# Designing an antibody Fv against acyl carrier protein

The target is acyl carrier protein from Cytophagales: MDTKSRVTDILASFGINASQLSGDAHFTRDLGLDSLDTVDLIMQLEQTFGIRIPDEDYPKLTTFQGVLDYLAQEHHAEVAA

The starting Fv, numbered sequentially along each chain: VH: QVQLQESGPGLVKPSETLSLTCTVSGFSVSYARWHWVRQAPGKGLEWLGVIASNGTTAYNTPFTSRLTISVDTSKNQFSLKLSSVTAADTAVYYCARSKGRAIVHWGQGTLVTVSS VL: EIVLTQSPDFQSVTPKEKVTITCRASQSVRQFLHWYQQKPDQSPKLLIKHASILESGIPSRFSGSGSGTDFTLTINSLEAEDAATYYCQQSDSSPYTFGQGTKLEIK

Predicted structure:
């Protein structure tokens, strides 16, 4: 339904439940994602929201709040042809 | 509906390279992690390795010198090459898709026999 | 490498009974433990992910529990179609590993 719920569902695929997502918990430092997970997370966000996330934006996507802020501020509904 | 289908020779001679391709349909190879898993006849499952969409790989320790996993996005395929095979490499080979940390789709499997 | 040891290796079970299969990891895998069912001549099928989360489309008689090193798959009221080999698998750290399998047969 809303953006927060959809991102939470994506993070559940990495074994992260909603209780772990409070505050500014960092995906790799605090929540245990590795480099393969990080690639997978970006790809799932692109697919779920129909957007392209350029490599230069990856540093903005290291926390749950950072992902929510990115999706709210930068609306790139463009799907690659 | 996501489908994975293994293809390749069913018989490989000792010391040669085993080469398999997994054709993915109903899903883009760019949006998941892709695994190879094998099962020797009458035995359990053995994870071989994984490739992420950016080409990053991780291989099971005994295979690091012999195994290559690669992706061909233009054909929506990923592949396995296992060099210097012996009879111990006879197994059913499965390709698989994971979503996050769990494998959620498996191919049908293909038997590869290593014999002279 | 993390070794997963399942128990029992084999069990013959009467329909409608409760079945419990255990998986012990040689070190903590946190919640990154998954259960698969493999019927004869078929590919494995995911049952339980992340220790306790039932995969969509899997009957509710299957459940999983545990964290860290000790995990359990439970089948409440076994059905004849549940005759299969069951594998646990960890994805906490590379190399990912499977348990040796538990074969269930129907009496």
């Amino acid at each position: 339904m809303d953006t927060k719920s959809r991102v939470t569902d994506i993070l559940a695929s990495f074994g992260i439940n909603a209780s772990q997502l409070s505050g500014d918990a960092h995906f790799t430092r605090d929540l245990g994602l590795d480099s393969l997970d990080t690639v997978d997370l970006i790809m799932q966000l692109e697919q779920t929201f129909g957007i392209r996330i350029p490599d230069e934006d990856y540093p903005k996507l290291t926390t749950f709040q950072g992902v929510l802020d990115y999706l709210a501020q930068e609306h790139h509904a463009e799907v690659a042809a | 509906q996501v489908q994975l289908q293994e293809s390749g020779p069913g018989l490989v001679k000792p010391s040669e390279t085993l080469s398999l391709t997994c054709t993915v349909s109903g899903f883009s190879v760019s949006y998941a992690r892709w695994h190879w898993v094998r099962q020797a006849p009458g035995k359990g499952l053995e994870w071989l390795g994984v490739i992420a969409s950016n080409g990053t790989t991780a291989y099971n320790t005994p295979f690091t010198s012999r195994l290559t996993i690669s992706v061909d996005t233009s054909k929506n395929q990923f592949s396995l090459k296992l060099s210097s095979v012996t009879a111990a490499d006879t197994a059913v080979y499965y390709c698989a898709r994971s979503k996050g940390r769990a494998i959620v789709h498996w191919g049908q499997g293909t038997l590869v026999t290593v014999s002279s | 490498e993390i070794v997963l040891t399942q128990s029992p290796d084999f069990q013959s079970v009467t329909p409608k009974e409760k079945v419990t299969i255990t998986c012990r990891a040689s070190q903590s895998v946190r919640q990154f433990l998954h259960w698969y069912q493999q019927k004869p001549d078929q590919s494995p099928k995911l049952l339980i992910k992340h220790a306790s989360i039932l995969e969509s489309g899997i009957p509710s008689r299957f459940s999983g529990s545990g964290s860290g090193t000790d995990f359990t798959l439970t089948i409440n009221s076994l059905e004849a179609e549940d005759a299969a080999t069951y594998y646990c698998q960890q994805s906490d750290s590379s190399p990912y590993t499977f348990g040796q399998g538990t074969k269930l047969e129907i009496k």

All structures and binding effects here are computed rather than measured.

## 1. Heavy Ala52Val + Lys99Asp

Problem: Does this variant retain, exceed or fall short of the starting design's binding?

Solution: It is predicted to exceed it, and becomes the parent for the next comparison. Heavy Ala52 only grazes target Leu36 and Val39, whereas valine packs against both and reaches Met43. Heavy Asp99 loosens the lysine's contact with target Gln44, and the heavy Gly100 backbone loses its hydrogen bond to target Asp40. Fuller hydrophobic packing may outweigh those losses, though neither replacement is tested alone.

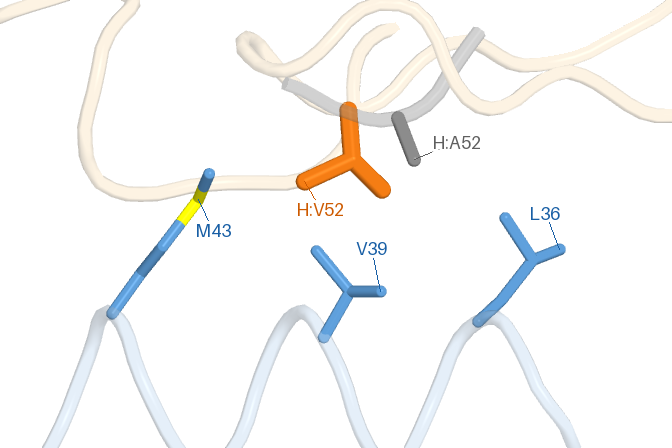
Heavy Ala52Val, old side chain in gray and new in orange, with target Leu36, Val39 and Met43 in blue. In every panel, a dashed line is a polar contact in that particular model; only those that persist from model to model count as bonds in the text.

## 2. Heavy Gly100Thr + light Phe32Ser

Problem: Is there any binding benefit from this pair?

Solution: None. It is a large predicted liability, so the parent stays. In the parent, heavy Gly100 lies close to target Ser13, Phe14, Asp40 and Gln44, while light Phe32 rests on target Phe14 and Gly15. The variant cannot be placed reliably on the target. Threonine may crowd a spot suited to glycine, but the serine could also contribute.

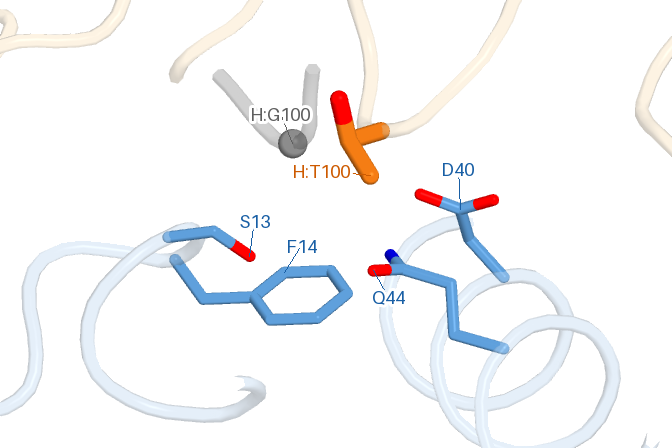
Heavy Gly100Thr with target Ser13, Phe14, Asp40 and Gln44.

## 3. Heavy Arg33Leu

Problem: Is this variant predicted to be the better binder?

Solution: No, it is predicted far worse and is dropped. Heavy Arg33 lies against target Leu36 and forms salt bridges with Asp37 and Asp40. With leucine, no convincing bound arrangement emerges, probably because a short, uncharged side chain cannot pair with those carboxylates.

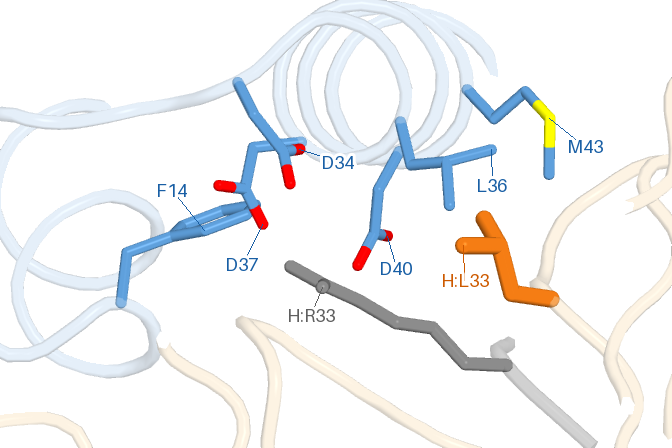
Heavy Arg33Leu with target residues including Leu36, Asp37 and Asp40.

## 4. Heavy Asn54Val

Problem: Say this replacement goes into the binder. Gain, loss or no real change?

Solution: No real change is predicted, and the parent keeps asparagine. Heavy Asn54 packs against target Val39, while valine makes no lasting target contact. Nearby, heavy Val52 gains contact with target Asp40. The asparagine's packing appears dispensable.

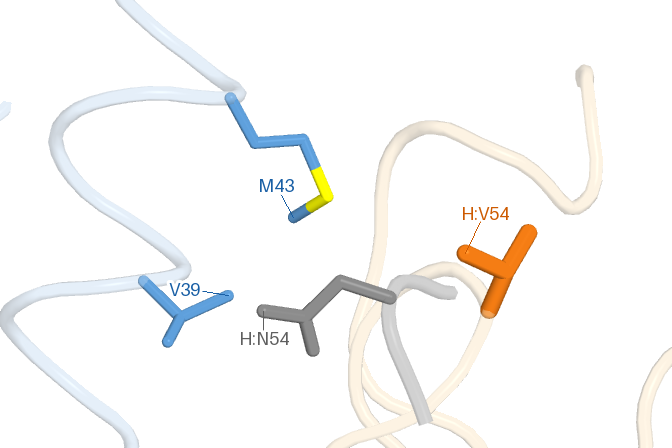
Heavy Asn54Val with target Val39 and Met43.

## 5. Heavy Tyr31Asn

Problem: Is this variant a stronger or weaker binder than the parent?

Solution: Weaker, by prediction, so tyrosine stays. Heavy Tyr31 spans target Met43 and Gln47. Asparagine keeps the Gln47 contact and adds a hydrogen bond there, but no longer reaches Met43. That polar bond apparently cannot make up for an aromatic ring covering a methionine.

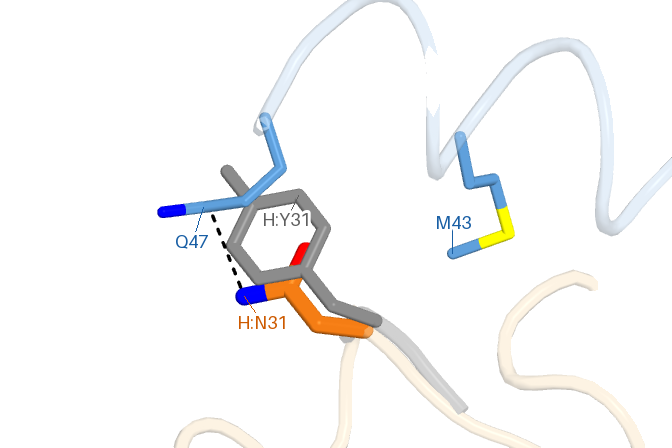
Heavy Tyr31Asn with target Met43 and Gln47.

## 6. Heavy Val52Ala + Asn54Asp

Problem: Do these replacements tend to improve or spoil binding?

Solution: They are predicted to spoil it badly, and neither is kept. Heavy Ala52 holds target Leu36 but gives up Val39 and Met43. Heavy Asp54 still meets target Val39, and light Phe32 loses target Phe14. New contacts from heavy Ser53 and light Arg30 do not rescue the variant. Both thinner packing and a negative charge near an acidic target could be responsible.

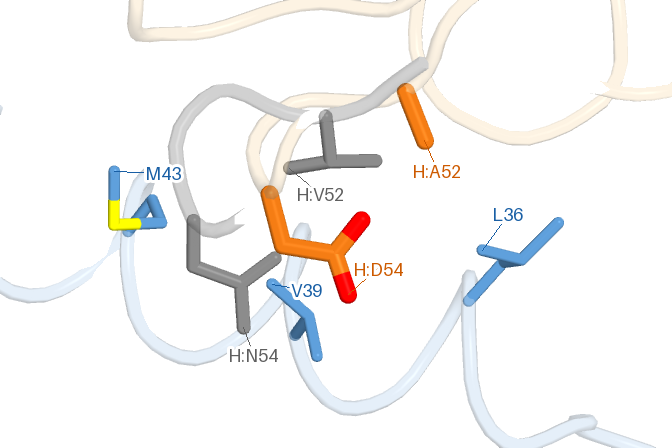
Heavy Val52Ala + Asn54Asp with target Leu36, Val39 and Met43.

## 7. Heavy Phe27Ile + light Arg30Tyr

Problem: Does this variant retain, exceed or fall short of the parent's binding?

Solution: It is predicted to fall far short, and is set aside. Heavy Phe27 only brushes target Gln47, as light Arg30 does target Leu31 and Gly32, and neither new residue makes steady contact. Despite some gains elsewhere, heavy Val52 loses target Met43 and heavy Arg101 loses its salt bridge to target Asp34. The harm may be indirect, since the local contacts hardly explain it.

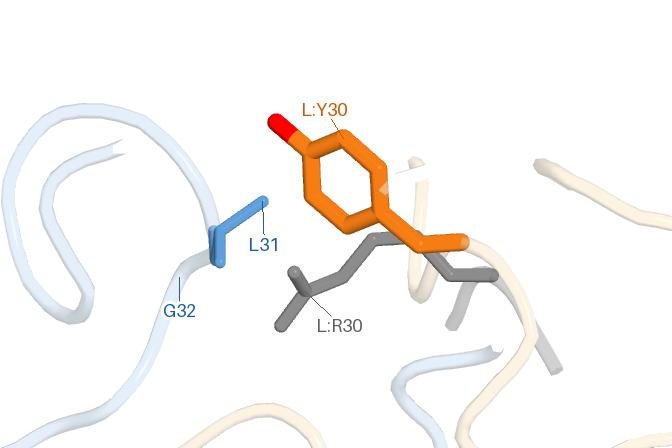
Light Arg30Tyr with target Leu31 and Gly32.

## 8. Heavy Arg101Asn + light Arg30Val

Problem: Does binding benefit from these replacements?

Solution: No, they are a severe predicted liability, and the parent stands. Heavy Arg101 forms salt bridges with target Asp34 and Asp37 and a backbone-to-backbone hydrogen bond with Ser13, while light Arg30 is peripheral. The variant has no dependable modelled placement. Losing the salt bridges is the likelier cause, although both replacements remove positive charge.

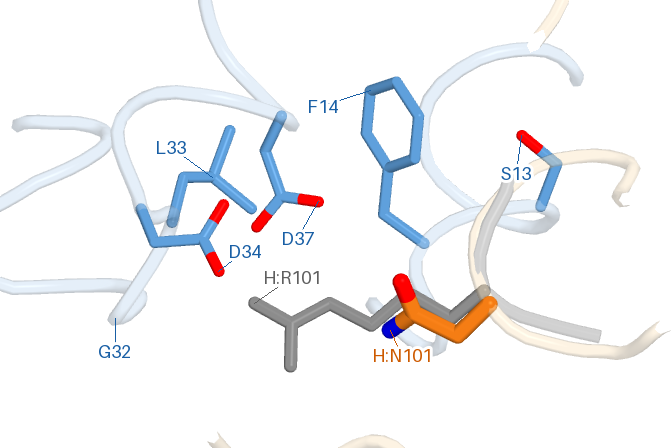
Heavy Arg101Asn laid onto the parent's pose, with target residues including Ser13, Asp34 and Asp37.

## 9. Heavy Thr56Ser + Asp99Lys

Problem: Is this variant expected to bind better?

Solution: No, it is predicted comparable, so the parent is unchanged. Heavy Ser56 loosens threonine's contact with target Leu36. Heavy Lys99, like the aspartate, only skims target Ser13 and Gln44, and heavy Gly100 regains its bond to target Asp40. Unless the effects cancel, charge at heavy position 99 seems to matter little.

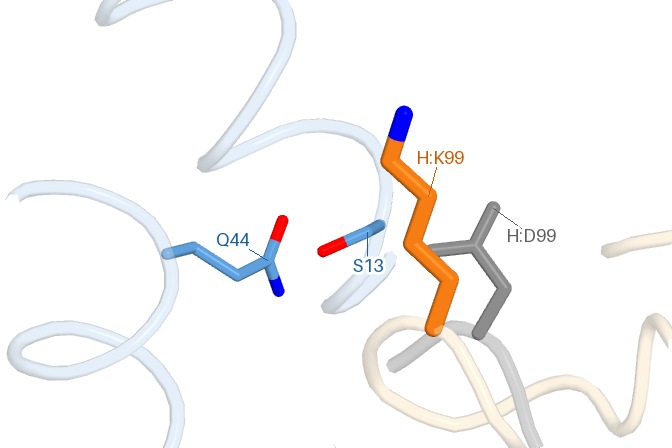
Heavy Asp99Lys with target Ser13 and Gln44.

## 10. Heavy Thr56Leu

Problem: Suppose the binder carries this replacement. Gain, loss or no real change?

Solution: A predicted gain, and this variant becomes the parent. Heavy Thr56 packs against target Leu36 alone, while leucine covers Ser35 too. With no accompanying replacement, the credit belongs here. The longer nonpolar side chain probably buries more of this end of the target helix.

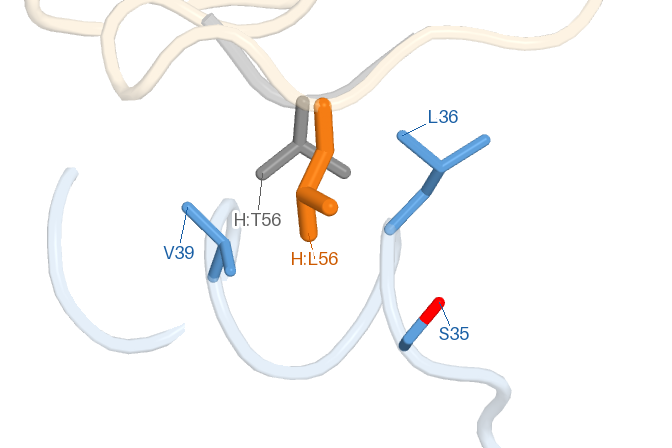
Heavy Thr56Leu with target Ser35, Leu36 and Val39.

## 11. Heavy Ser53Tyr + Arg101His

Problem: Does this pair make a stronger or weaker binder than the parent?

Solution: Much weaker, as modelled, so it is discarded. Heavy Tyr53 turns serine's faint contact with target Met43 into packing, but heavy Tyr31 loses that methionine. Heavy His101 keeps target Ser13 and Phe14, yet trades both salt bridges for packing and a hydrogen bond at Asp37. Shorter and mostly neutral, histidine is plausibly a poor substitute, though the new tyrosine may share the blame.

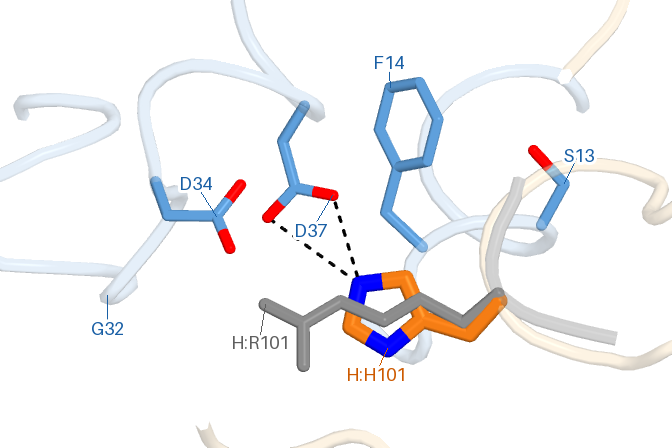
Heavy Arg101His with target residues including Ser13, Phe14, Asp34 and Asp37.

## 12. Heavy Asn54Ser + light Phe32Asn

Problem: Would these replacements improve or spoil binding?

Solution: They are predicted to improve it greatly, and both join the parent. Heavy Ser54 eases off target Val39, and light Asn32 only grazes target Phe14 and Gly15, where phenylalanine packs. Light Arg30 gains a hydrogen bond to the target Leu31 backbone, while light Gln31 loses one to the target Gly15 backbone. These contacts do not explain so large a gain, and neither replacement can be credited alone.

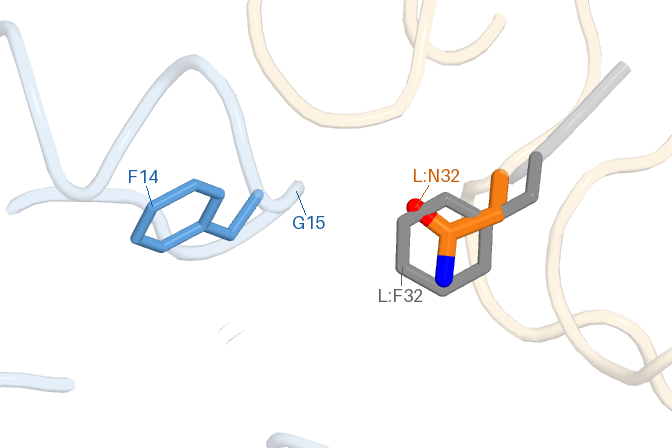
Light Phe32Asn with target Phe14 and Gly15.

## 13. Heavy Ala32Val

Problem: Does this variant match, exceed or fall short of the parent?

Solution: Its computed binding falls far short, so alanine stays. Heavy Ala32 lightly touches target Met43, while valine lightly touches Asp40 instead. Neighbouring heavy Tyr31 loses its packing against target Met43, suggesting that the branched side chain disturbs how the loop sits.

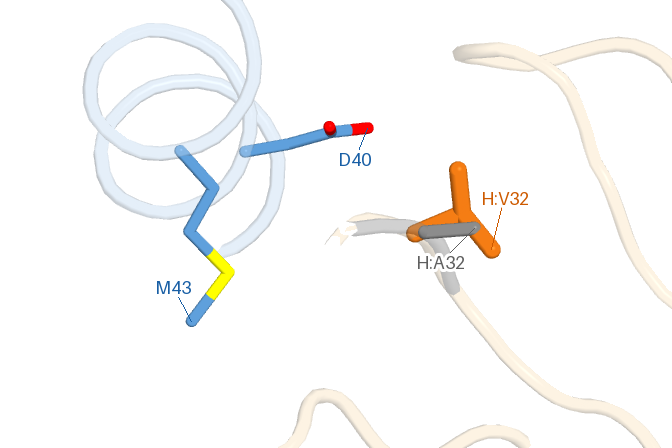
Heavy Ala32Val with target Asp40 and Met43.

## 14. Heavy Val50Leu + Gly100Glu

Problem: Any binding benefit from this combination?

Solution: None. It is a major predicted liability and is not kept. In the parent, heavy Val50 just reaches target Leu36, and heavy Gly100 sits near target Asp40. The variant yields no trustworthy bound structure. Glutamate may add both crowding and charge repulsion, but, like threonine earlier, it is not tested alone.

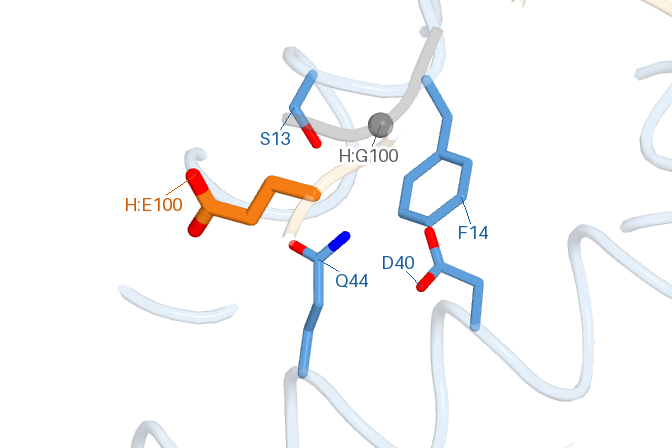
Heavy Gly100Glu with target Ser13, Phe14, Asp40 and Gln44.

## 15. Heavy Phe27Met + Val52Leu

Problem: Is this variant predicted to outbind the parent?

Solution: No, it is predicted about equal, and the parent remains. Heavy Met27 loses a marginal contact with target Gln47. Heavy Leu52 keeps target Leu36, Val39 and Met43 and adds Asp40. Other contacts form nearby, but heavy Tyr31 loses target Met43 and heavy Leu56 loses target Ser35. The extra bulk seems to redistribute packing without improving it.

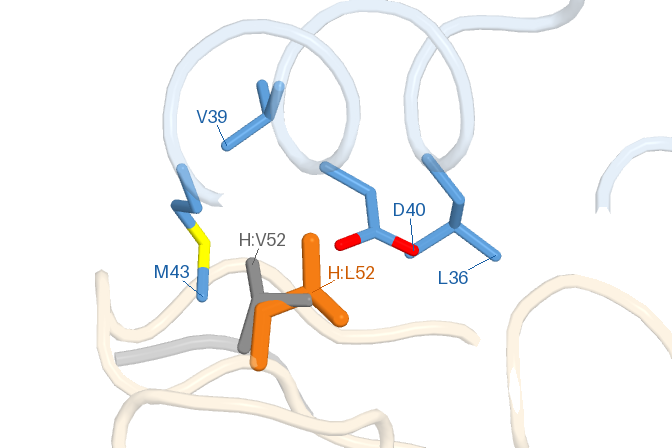
Heavy Val52Leu with target Leu36, Val39, Asp40 and Met43.

## 16. Heavy Ala32Leu + light Tyr96Lys

Problem: Say both replacements go in. Gain, loss or no real change?

Solution: A large predicted loss, so neither is carried forward. Heavy Leu32 reaches target Gln44, while light Lys96 keeps tyrosine's faint contact with target Asp34 but not Leu36. Heavy Tyr31 loses target Met43, and heavy Arg33 loses target Leu36. Heavy Arg101 swaps its salt bridge to target Asp34 for a bond to the Gly32 backbone. This echoes the apparent crowding from heavy Ala32Val, though the lysine may contribute.

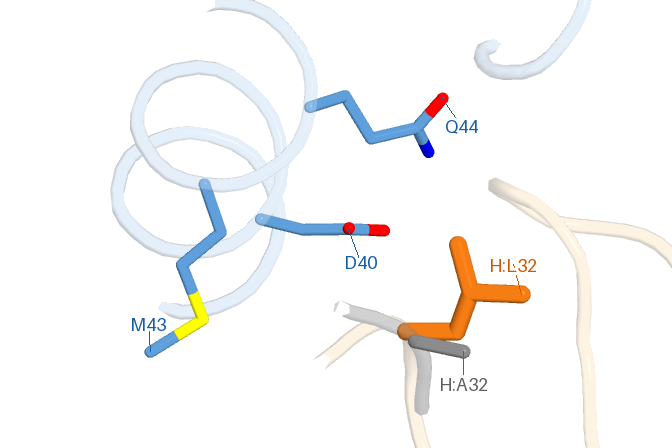
Heavy Ala32Leu with target Asp40, Met43 and Gln44.

## What this target wants from a binder

The best design is variant 12, carrying heavy Ala52Val + Asn54Ser + Thr56Leu + Lys99Asp and light Phe32Asn. It is predicted to bind far better than the start, with a confidently modelled interface.

Its sequence: VH: QVQLQESGPGLVKPSETLSLTCTVSGFSVSYARWHWVRQAPGKGLEWLGVIVSSGLTAYNTPFTSRLTISVDTSKNQFSLKLSSVTAADTAVYYCARSDGRAIVHWGQGTLVTVSS VL: EIVLTQSPDFQSVTPKEKVTITCRASQSVRQNLHWYQQKPDQSPKLLIKHASILESGIPSRFSGSGSGTDFTLTINSLEAEDAATYYCQQSDSSPYTFGQGTKLEIK

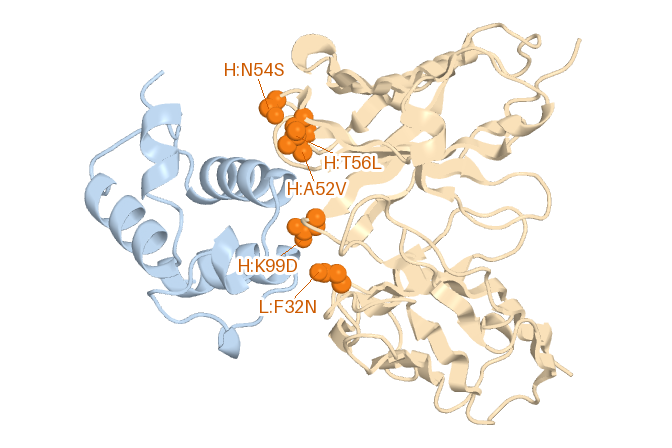
The final complex, with the target in pale blue, the binder in pale orange and side chains that differ from the start as orange spheres.

The predictions favor arginines at heavy positions 33 and 101, facing the acidic cluster of target Asp34, Asp37 and Asp40. Beside them, they favor nonpolar cover for the target helix: valine or perhaps leucine at heavy 52 over target Leu36, Val39 and Met43, leucine at heavy 56 over target Ser35 and Leu36, and tyrosine at heavy 31 over target Met43 and Gln47.

Light Arg30 and His50 add hydrogen bonds to the target backbone. The small polar residues heavy Ser54 and light Asn32 are favored as a pair, for reasons that remain unclear.

The predictions argue against removing either of those heavy-chain arginines or enlarging heavy Ala32. Less certainly, because the evidence comes from paired replacements, they also argue against replacing heavy Gly100 or shrinking heavy Val52. Added bulk appears to help where it covers the target helix without displacing the contacts around it.